# Fitting an antibody to a helix and loop site on ribosomal protein bL20

A surface that mixes hydrocarbon side chains, exposed backbone and positive charge asks several things of a binder at once. Nonpolar groups need a close fit, backbone groups need hydrogen bond partners when they lose water, and charges need compatible neighbours. The site considered here, a loop and its surrounding helices on large ribosomal subunit protein bL20 from Treponema pallidum, poses all of these problems.

Target sequence: MSRSLSSNGRVRRRKRILKLAKGFRGRCGTNYKAAKDAVSKALAHSYVARRDRKGSMRRLWISRINASVRTQGLSYSRFMNGLLQAGIALNRKVLSNMAIEDPGAFQTVIDASKKALGGGAC

Starting antibody Fv: VH: QVQLVQSGAEVKKPGSSVKVSCKASGYTFSDANIHWVRQAPGQGLEWMGIIFTLVDFTYYNQRFKGRVTITADESTSTAYMELSSLRSEDTAVYYCARALYRRRYFDYWGQGTLVTVSS VL: DIVMTQTPLSLSVTPGQPASISCRSSQSLVDDYGTTYLHWYLQKPGQSPQLLIYKASNRASGVPDRFSGSGSGTDFTLKISRVEAEDVGVYYCMQSVYSPFTFGQGTKLEIK

The two are predicted to dock like this:
């Protein structure tokens, strides 16, 4: 039965939560549990949400760029290398937004990458 | 010997347009990007945009809000920058500058073109 | 946009003495491949800018070895070991890690 392992994990987690909630004790003696939950959720939400959003946005940008350039015979890695060779200093966020908001301009970016790769884009 | 020779000074009225040329020589035109940079009197340098001369790819500084157009003609090895809807604050020296591929820094500059916008 | 801040904005130096110019950026100038895109230009009076230092520490062709660049991340320095009369002008740092490319305000160097 894994009850003792669950107990150990719960004890560790509770100690971390209690440590973080220390600043709330003085104001809400009888509401310690509520203060603990608020601190735990606020810290987890702000930290995890920022990390998740940043990682998710980057993956979304790369996925959109990759999908667009693959229809024209380029991998994402070759596309980005072609831009490096061309000296085109656009970040992934700008490239992804351009692919959506101005497909014509993004097509010229693709053409620039292909030309810089010396026709090896196929 | 790499050279970038620009067109002569211009005096313009507000609301008009100006087109500055930049003729490149001494290298293969399609081996480098052309950038445009301006400098208001007594002020610093301001990047305006880039053209990748192998294809018709351009990218502009957003502060110009679509007033700038950069083009190139490979057959004459000449780049052009057109600035429309001119304002008095557009009075500046306009430079073209070369950046070889991958380098993203300007190893040669044109002599500059003074554009005066007087009301 | 990446903000580039130069200090000092004006510098008066006795000939033969060293000079140092600082450039600070609002974010890192190192790209995903580890390359630093910080460059230094000199604009002599009445002239176009000319490249001095590229990628933080590399002297451009024909630039005397009394010019050196250093720094990393967001803090960069241009040093002149012995200032000469021909070094008079305005010094600019520029970032090209991301468009739009941006310049520092300039540092005017004069001889005392």
């Amino acid at each position: 039965m894994s009850r003792s392992l669950s107990s150990n994990g719960r004890v560790r987690r509770r100690k971390r939560i209690l440590k973080l909630a220390k600043g709330f004790r003085g104001r809400c003696g009888t509401n310690y549990k509520a203060a603990k939950d608020a601190v735990s959720k606020a810290l987890a939400h702000s930290y995890v949400a920022r990390r998740d959003r940043k990682g998710s946005m980057r993956r979304l940008w790369i996925s959109r760029i990759n999908a667009s350039v693959r229809t024209q015979g380029l991998s994402y890695s070759r596309f980005m290398n072609g831009l490096l060779q061309a000296g085109i200093a656009l970040n992934r966020k700008v490239l992804s937004n351009m692919a959506i908001e101005d497909p014509g301009a993004f097509q010229t970016v693709i053409d620039a990458s292909k030309k810089a790769l010396g026709g090896g884009a196929c | 010997q790499v050279q970038l020779v620009q067109s002569g000074a211009e005096v313009k009225k507000p609301g008009s347009s100006v087109k500055v040329s930049c003729k490149a020589s001494g290298y293969t035109f399609s081996d480098a990007n052309i950038h445009w940079v301006r400098q208001a009197p007594g002020q610093g340098l301001e990047w305006m945009g880039i053209i990748f001369t192998l294809v018709d790819f351009t990218y502009y500084n957003q502060r110009f809000k679509g007033r700038v157009t950069i083009t190139a003609d490979e057959s004459t090895s000449t780049a052009y920058m057109e600035l429309s809807s001119l304002r008095s604050e557009d009075t500046a020296v306009y430079y073209c500058a070369r950046a070889l591929y991958r380098r993203r820094y300007f190893d040669y500059w044109g002599q500059g073109t003074l554009v005066t916008v007087s009301s | 946009d990446i903000v580039m801040t130069q200090t000092p904005l004006s510098l008066s130096v006795t000939p033969g003495q060293p000079a140092s110019i600082s450039c600070r950026s609002s974010q890192s100038l190192v790209d995903d491949y580890g390359t630093t895109y910080l460059h230094w230009y000199l604009q002599k009076p009445g002239q176009s800018p000319q490249l001095l230092i590229y990628k933080a520490s590399n002297r451009a062709s024909g630039v005397p070895d009394r010019f050196s660049g250093s720094g990393s991340g967001t803090d960069f320095t241009l040093k002149i070991s012995r200032v000469e009369a021909e070094d008079v002008g305005v010094y600019y740092c520029m970032q090209s890690v991301y468009s739009p490319f941006t310049f520092g305000q300039g540092t005017k160097l004069e001889i005392k």

Binder residues carry H: for the heavy chain or L: for the light chain, and target residues have no prefix. Numbering is sequential along each chain. All structures and outcomes here are computed predictions, untested by experiment.

In the starting model, the second heavy-chain binding loop, CDR-H2, lies against Ile88 and the helix containing Ala112. CDR-H3 and CDR-L3 meet the stretch from Gln85 to Asn91, and CDR-L1 reaches Leu84 and Arg92. Each design makes its swaps on the incumbent, the best binder so far, and is compared with it.

## Design 1: H:R104L

H:R104L is predicted to render the binder far less potent. H:Arg104 in CDR-H3 rests against Gly87 and Ala89, whereas the leucine variant cannot be placed reliably on the target. Leucine is shorter, branched and uncharged, so reach, shape or charge could be at issue. The starting binder remains the incumbent.

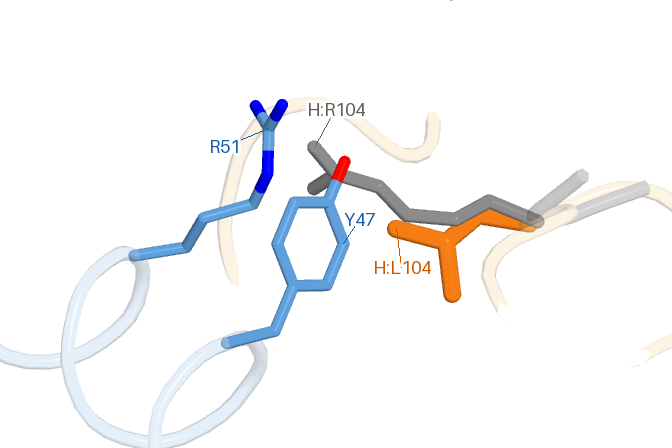
H:R104L, with the old binder laid onto the new pose, the old side chain gray, the new one orange, and target residues Tyr47 and Arg51 blue. Dashes in these pictures mark polar contacts in a single prediction; only those that persist from model to model count as bonds in the text.

## Design 2: H:I50V+H:F57R

With H:I50V+H:F57R in place, the target is expected to be engaged far worse than by the incumbent. H:Ile50 only grazes Gly87, while H:Phe57 covers Ile88, Thr108 and Val109. No dependable pose emerges after the swaps, and both are dropped. Putting a charge on that largely nonpolar patch is a plausible cause, though neither swap is tested alone.

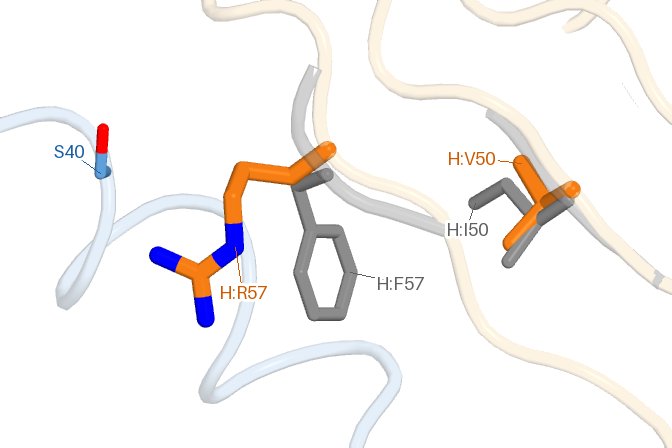
H:I50V+H:F57R and target Ser40, with the old binder overlaid on the new pose.

## Design 3: H:R104I

In this binder, H:R104I sharply reduces predicted binding. Arginine's contact with Gly87 and Ala89 again gives way to an uncertain pose. Isoleucine branches closer to the backbone than leucine yet fares similarly, suggesting that a compact hydrocarbon cannot replace the long, charged side chain. Arginine stays.

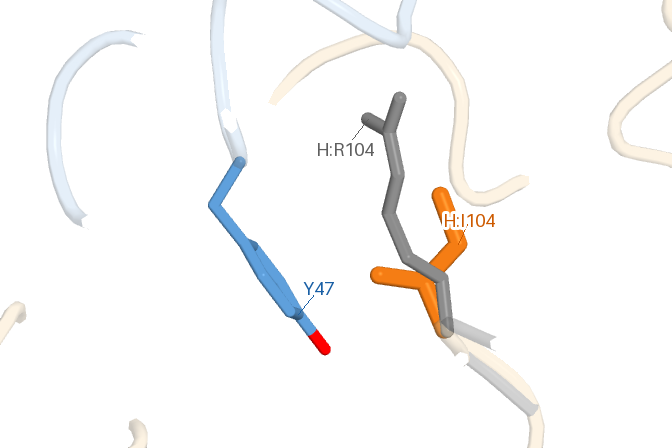
H:R104I and target Tyr47, with the old binder overlaid on the new pose.

## Design 4: L:V97Y

Under L:V97Y, the modelled interface becomes much weaker. L:Val97 in CDR-L3 only brushes Ala89, and with tyrosine the complex has no trustworthy arrangement. The large ring may disturb a loop whose next residues meet the target directly. Valine is retained.

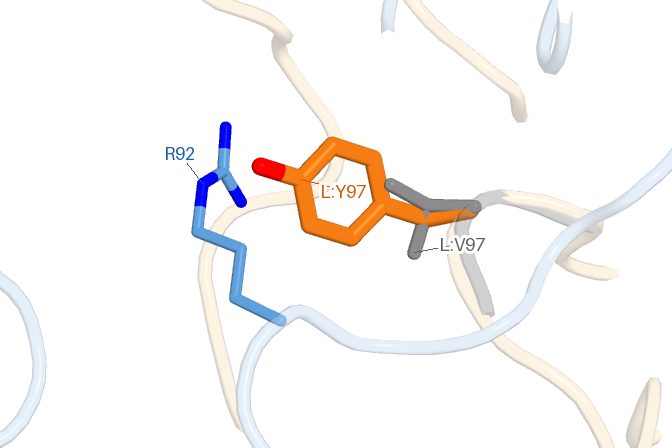
L:V97Y and target Arg92, with the old binder overlaid on the new pose.

## Design 5: H:R102Q

H:R102Q leaves the binder's predicted potency about the same. Like arginine, glutamine lies against Gln85 and hydrogen bonds to it, including backbone to backbone. Elsewhere, H:Val55 loses contact with Asp111. A backbone bond needs no particular side chain, and glutamine is still long and polar, which may explain why the charge seems dispensable. Without a gain, the incumbent stands.

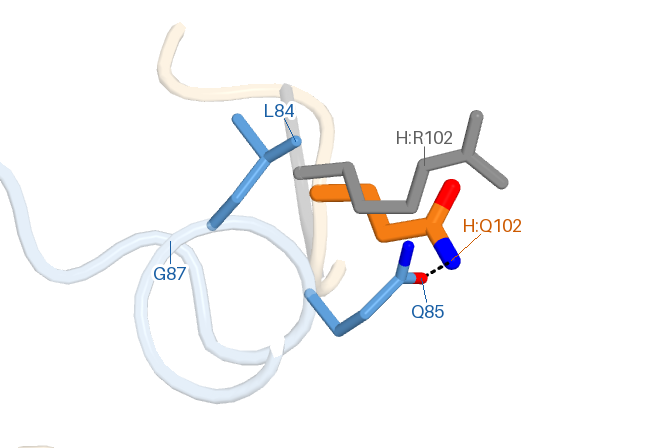
H:R102Q with target Leu84, Gln85 and Gly87.

## Design 6: H:D56Q

With H:D56Q in place, the target is predicted to be engaged slightly better. Both aspartate and glutamine make only marginal contact with Thr108. The swap removes a negative charge from CDR-H2, but the contacts do not explain the gain. This design becomes the incumbent.

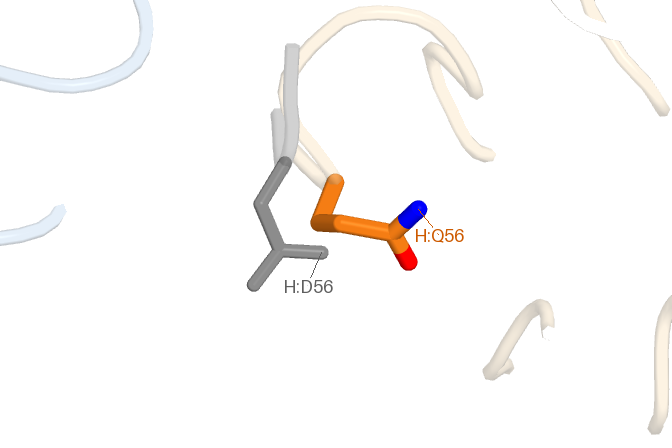
H:D56Q, with no target residue near enough to be drawn.

## Design 7: H:F52L+H:Y101T

In this binder, H:F52L+H:Y101T does not appreciably alter computed binding. H:Phe52 touches Ala86, Gly87 and Ile88 in the incumbent, and leucine keeps only Ile88. H:Tyr101 skims Gln85 and Ala86, whereas threonine forms a main-chain hydrogen bond with the backbone of Gly87.

The pose also shifts. H:Gln56 and H:Thr58 gain hydrogen bonds to Arg27, H:Tyr59 trades Val94 for Ile88, and L:Ser99 loses a bond to the Ala89 backbone. Gains and losses may cancel, and neither swap is kept.

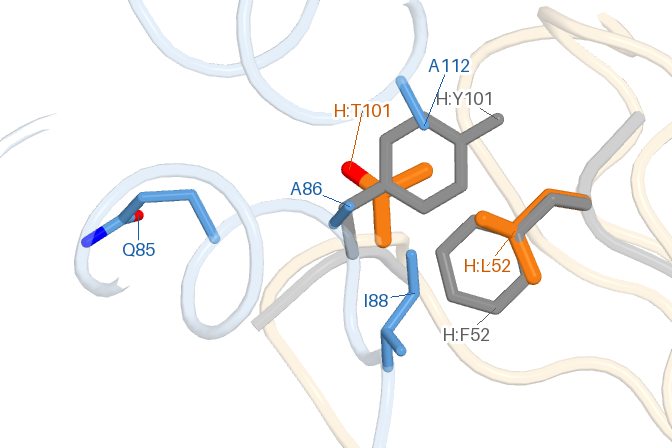
H:F52L+H:Y101T and target Gln85, Ala86, Ile88 and Ala112, with the old binder overlaid on the new pose.

## Design 8: H:Y101L

Under H:Y101L, the interface is expected to become stronger. Leucine, like tyrosine before it, sits at the fringe of Gln85 and Ala86, so direct contacts offer no explanation. It may suit the conformation of CDR-H3 better. The incumbent now carries H:D56Q+H:Y101L.

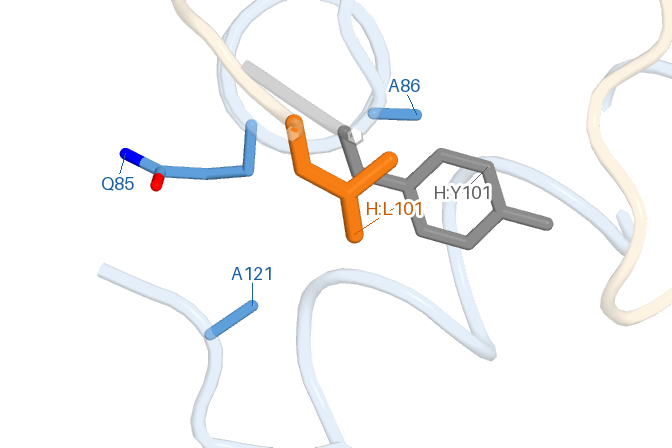
H:Y101L with target Gln85, Ala86 and Ala121.

## Design 9: H:F52L

H:F52L renders the binder far less potent in the prediction. The phenyl ring lies against Ala86 and Ala112, while leucine meets Ile88 instead. Its neighbours rearrange: H:Phe57 exchanges Ile88 for Leu90, H:Val55 leaves Asp111 and Lys115, and H:Tyr59 gains Ile88 and a bond to the Ala89 backbone. A broad ring may cover the small alanines better than leucine can in this setting. Phenylalanine stays.

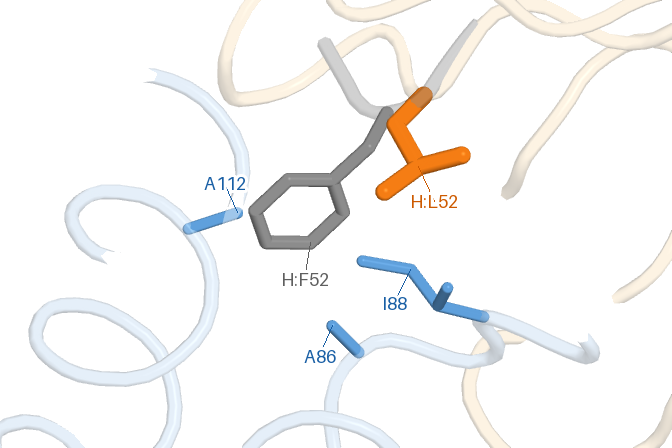
H:F52L with target Ala86, Ile88 and Ala112.

## Design 10: H:T53P+H:L54F

With H:T53P+H:L54F in place, modelled engagement is worse than the incumbent's. Neither threonine nor proline holds a steady target contact, and H:Phe54 leans on Lys115 as leucine did. H:Asp31 gains Cys122, H:Phe57 gains Ala112 and H:Leu101 settles against Ala86, while H:Val55 loses Asp111. These contacts do not account for the decline or show which swap causes it. The pair is set aside.

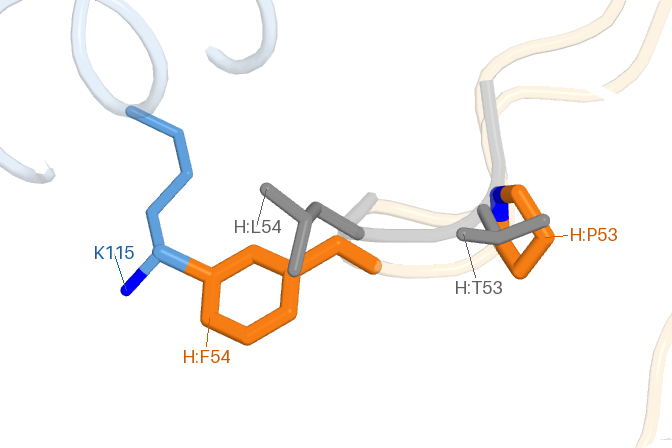
H:T53P+H:L54F with target Lys115.

## Design 11: H:Y59L+H:L101T

In this binder, H:Y59L+H:L101T greatly reduces expected binding. H:Tyr59 spans Leu90 and Val94, but leucine reaches only Leu90. H:Thr101 makes firmer contact with Ala86 than leucine did. Meanwhile H:Asn33 loses its hydrogen bond to the Ala86 backbone, and H:Phe52 slips from Ala86 and Ala112 to Gly87. The cost may lie in this wider disturbance, which cannot be assigned to either swap. Both are discarded.

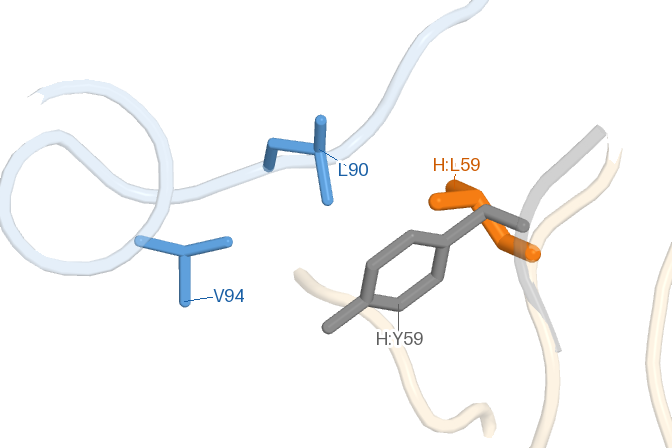
The H:Y59L swap with target Leu90 and Val94.

## Design 12: H:F52L+H:L54F

Under H:F52L+H:L54F, the predicted interface probably becomes weaker. H:Leu52 keeps Ala86 but exchanges Ala112 for Ile88. H:Phe54 extends its contact from Lys115 to Ala86 and Ala116, and its backbone bonds to Lys115.

Elsewhere, H:Tyr59 trades Val94 for Ile88 and a bond to the Ala89 backbone, and L:Tyr98 bonds to Arg92. H:Val55 loses Asp111, and H:Arg102 loses its backbone pairing with Gln85. The added ring may partly stand in for the removed one, but the incumbent holds.

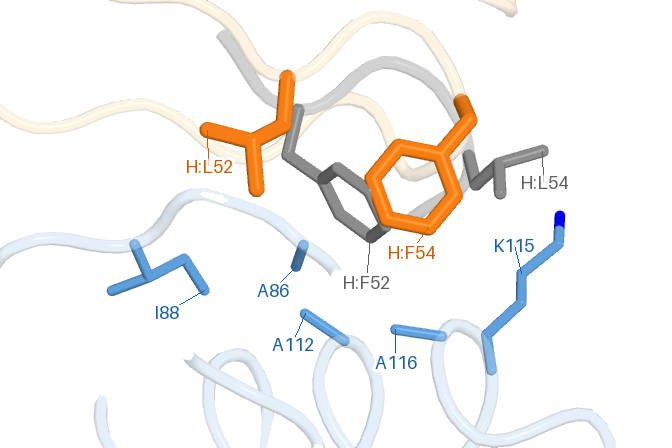
H:F52L+H:L54F with target Ala86, Ile88, Ala112, Lys115 and Ala116.

## Design 13: H:Y59S

H:Y59S is computed to render the binder far less potent. Tyrosine covers Leu90 and Val94, and the serine variant finds no reliable placement. Serine retains a hydroxyl but lacks the ring, suggesting that reach and nonpolar surface matter here. That also fits the shortened contact of leucine in design 11. Tyrosine is kept.

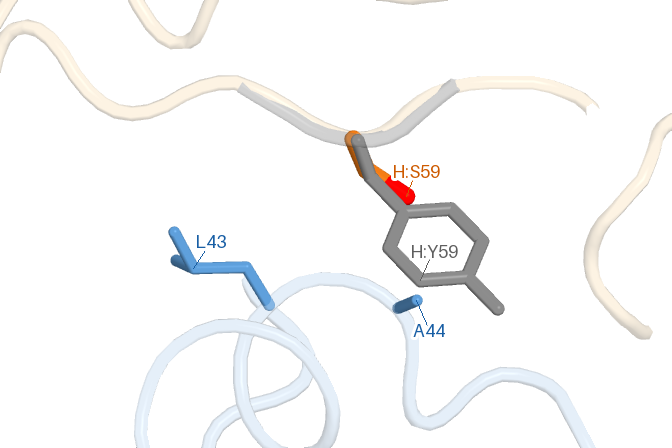
H:Y59S and target Leu43 and Ala44, with the old binder overlaid on the new pose.

## Design 14: H:T53P+H:V55A

With H:T53P+H:V55A in place, the target is predicted to be engaged better. H:Pro53, like threonine, makes no lasting target contact. H:Ala55 keeps valine's contacts with Ala112 and Lys115 and gives up Asp111. H:Phe52 now reaches Ala116, H:Phe57 reaches Ala112 and H:Arg102 reaches Leu84, although H:Tyr59 loses Val94.

Proline restricts the backbone and alanine takes less room, so together they may let the neighbouring rings settle against the helix. Neither earns the credit alone, and proline also appeared in the unfavourable pair of design 10. Both swaps join the incumbent.

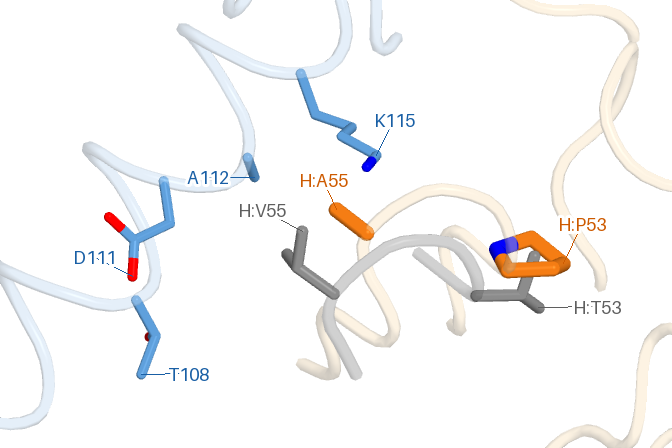
H:T53P+H:V55A with target Thr108, Asp111, Ala112 and Lys115.

## Design 15: H:N33L+H:A55Y

In this binder, H:N33L+H:A55Y severely reduces modelled binding. H:Asn33 hydrogen bonds to the Ala86 backbone, and H:Ala55 sits against Ala112 and Lys115. After the swaps, the pose is too uncertain to interpret. Leucine's side chain cannot make that bond, and tyrosine may crowd the helix, so either could be responsible. Neither is kept.

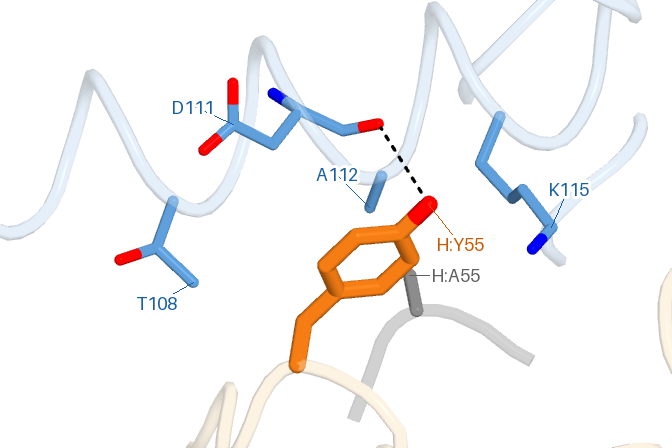
The H:A55Y swap with target Thr108, Asp111, Ala112 and Lys115.

## Design 16: H:A55F+L:D32R

Under H:A55F+L:D32R, the interface is expected to become far weaker. In the incumbent, L:Asp32 forms salt bridges with Arg58 and Arg92. Arginine instead touches Met80 and brings a positive charge close to Arg92.

H:Phe55 adds Ala86 and Ala116 to alanine's contacts, while H:Phe52 moves from Ala86 and Ala112 to Gly87 and Ile88. H:Asn33 loses its bond to Ala86, and the H:Leu54 backbone gains one to Lys115. Charge repulsion and competition between the rings are both plausible costs. The incumbent is unchanged.

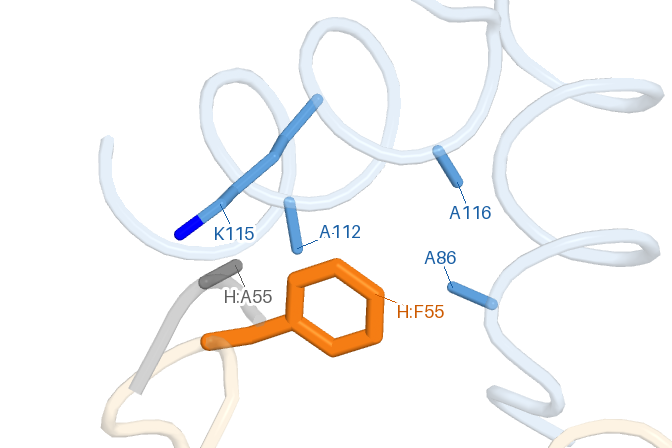
The H:A55F swap with target Ala86, Ala112, Lys115 and Ala116.

## Design 17: H:A55V+L:D32S

H:A55V+L:D32S is predicted to render the binder much less potent. Serine loses aspartate's salt bridges and finds no stable contact. Valine regains Asp111, and the contacts that H:Phe52, H:Phe57 and H:Arg102 acquired in design 14 disappear, while H:Tyr59 picks up Val94 and Met98. Valine was tolerated in earlier incumbents, which casts suspicion on the lost charge without isolating it. Both swaps are dropped.

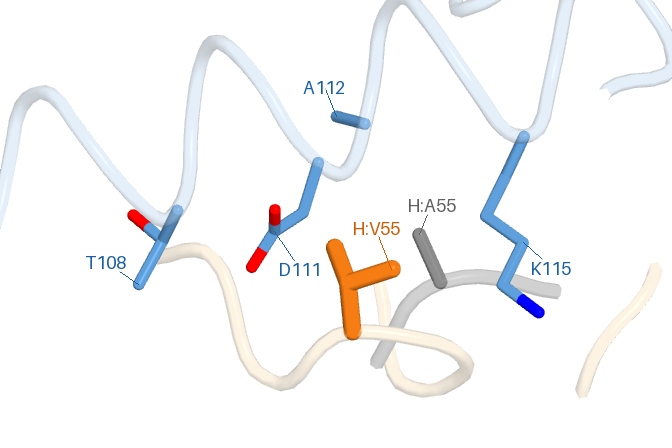
The H:A55V swap with target Thr108, Asp111, Ala112 and Lys115.

## Design 18: L:S96M

With L:S96M in place, computed engagement is far worse than the incumbent's. L:Ser96 has only glancing contact with Ala89, and the methionine variant yields no credible pose. As with neighbouring L:Val97, extra bulk may distort CDR-L3, though the contacts cannot establish this. Serine stays.

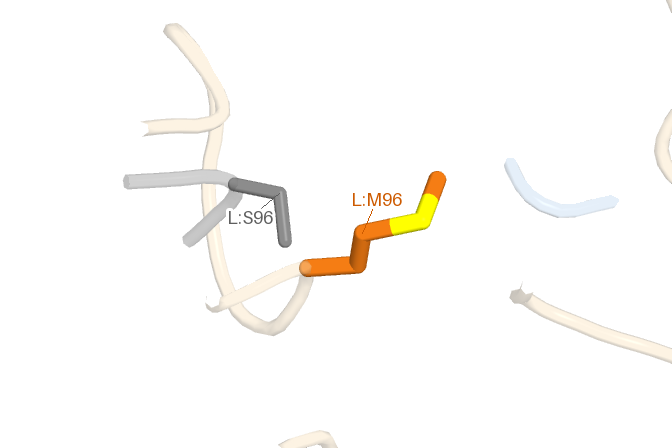
L:S96M, with no target residue near enough to be drawn.

## Design 19: H:F52L

In this binder, which now carries H:Pro53 and H:Ala55, H:F52L slightly reduces predicted binding. Phenylalanine rests on Ala86, Ala112 and Ala116, whereas leucine merely brushes Ala86, Ile88 and Ala112. H:Ala55 loses Lys115 and H:Arg102 loses Leu84, but the H:Leu54 backbone bonds to Lys115 and H:Tyr59 gains Val94 and Met98. The same swap cost far more in design 9, so its effect appears to depend on the surrounding loop. Phenylalanine is retained.

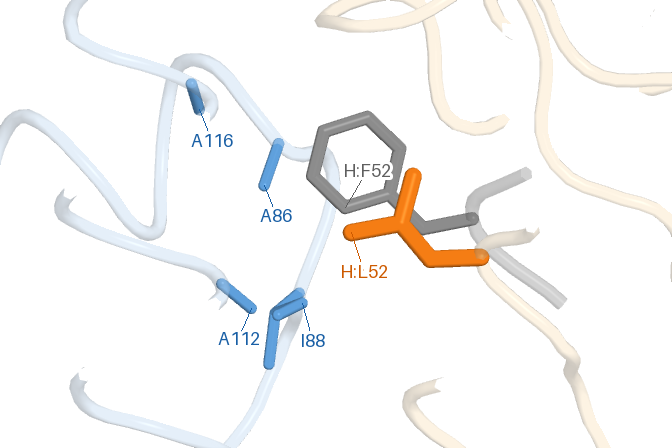
H:F52L with target Ala86, Ile88, Ala112 and Ala116.

## The resulting binder

The best overall is design 14, carrying H:T53P+H:V55A+H:D56Q+H:Y101L. It is predicted to bind far better than the starting antibody, and its interface is modelled with confidence.

Final sequence: VH: QVQLVQSGAEVKKPGSSVKVSCKASGYTFSDANIHWVRQAPGQGLEWMGIIFPLAQFTYYNQRFKGRVTITADESTSTAYMELSSLRSEDTAVYYCARALLRRRYFDYWGQGTLVTVSS VL: DIVMTQTPLSLSVTPGQPASISCRSSQSLVDDYGTTYLHWYLQKPGQSPQLLIYKASNRASGVPDRFSGSGSGTDFTLKISRVEAEDVGVYYCMQSVYSPFTFGQGTKLEIK

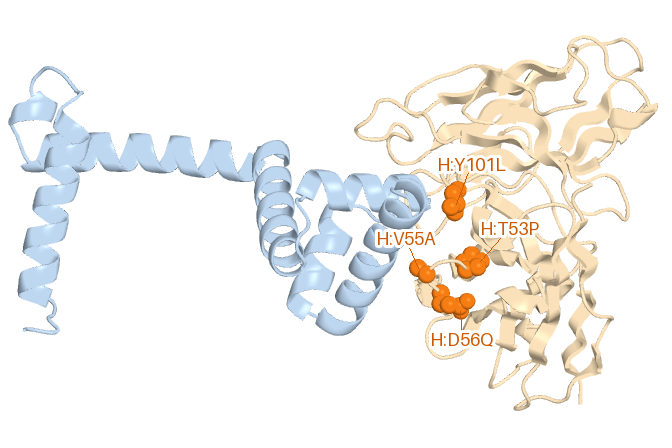
The whole final complex, with the target pale blue, the binder pale orange and the side chains that differ from the start as orange spheres.

## What this target wants from a binder

The predictions favor aromatic cover for the target's nonpolar surface: H:Phe52 over Ala86, Ala112 and Ala116, H:Phe57 over Ile88, Thr108, Val109 and Ala112, and H:Tyr59 on Leu90. Among these rings, small H:Ala55 paired with H:Pro53 does best. H:Leu101 is preferred to tyrosine, and H:Gln56 slightly to aspartate, for reasons the contacts leave open.

Along the target loop, the favored model uses small polar residues to bond with exposed backbone, H:Asn33 at Ala86 and L:Ser99 at Ala89. Long H:Arg104 lies over Gly87 and Ala89, while H:Arg102, beside Gln85, can give way to glutamine. Negatively charged L:Asp32 complements Arg58 and Arg92. L:Tyr33, L:Tyr98 and L:Phe101 add aromatic contacts, though they and L:Ser99 were never varied.

Single swaps argue against branched aliphatic replacements for H:Arg104, leucine for H:Phe52, serine for H:Tyr59, and added bulk at L:Ser96 or L:Val97. Paired swaps argue, less directly, against a charge replacing H:Phe57, rings replacing H:Leu54 or H:Ala55, a nonpolar substitute for H:Asn33, and removing or reversing the charge of L:Asp32.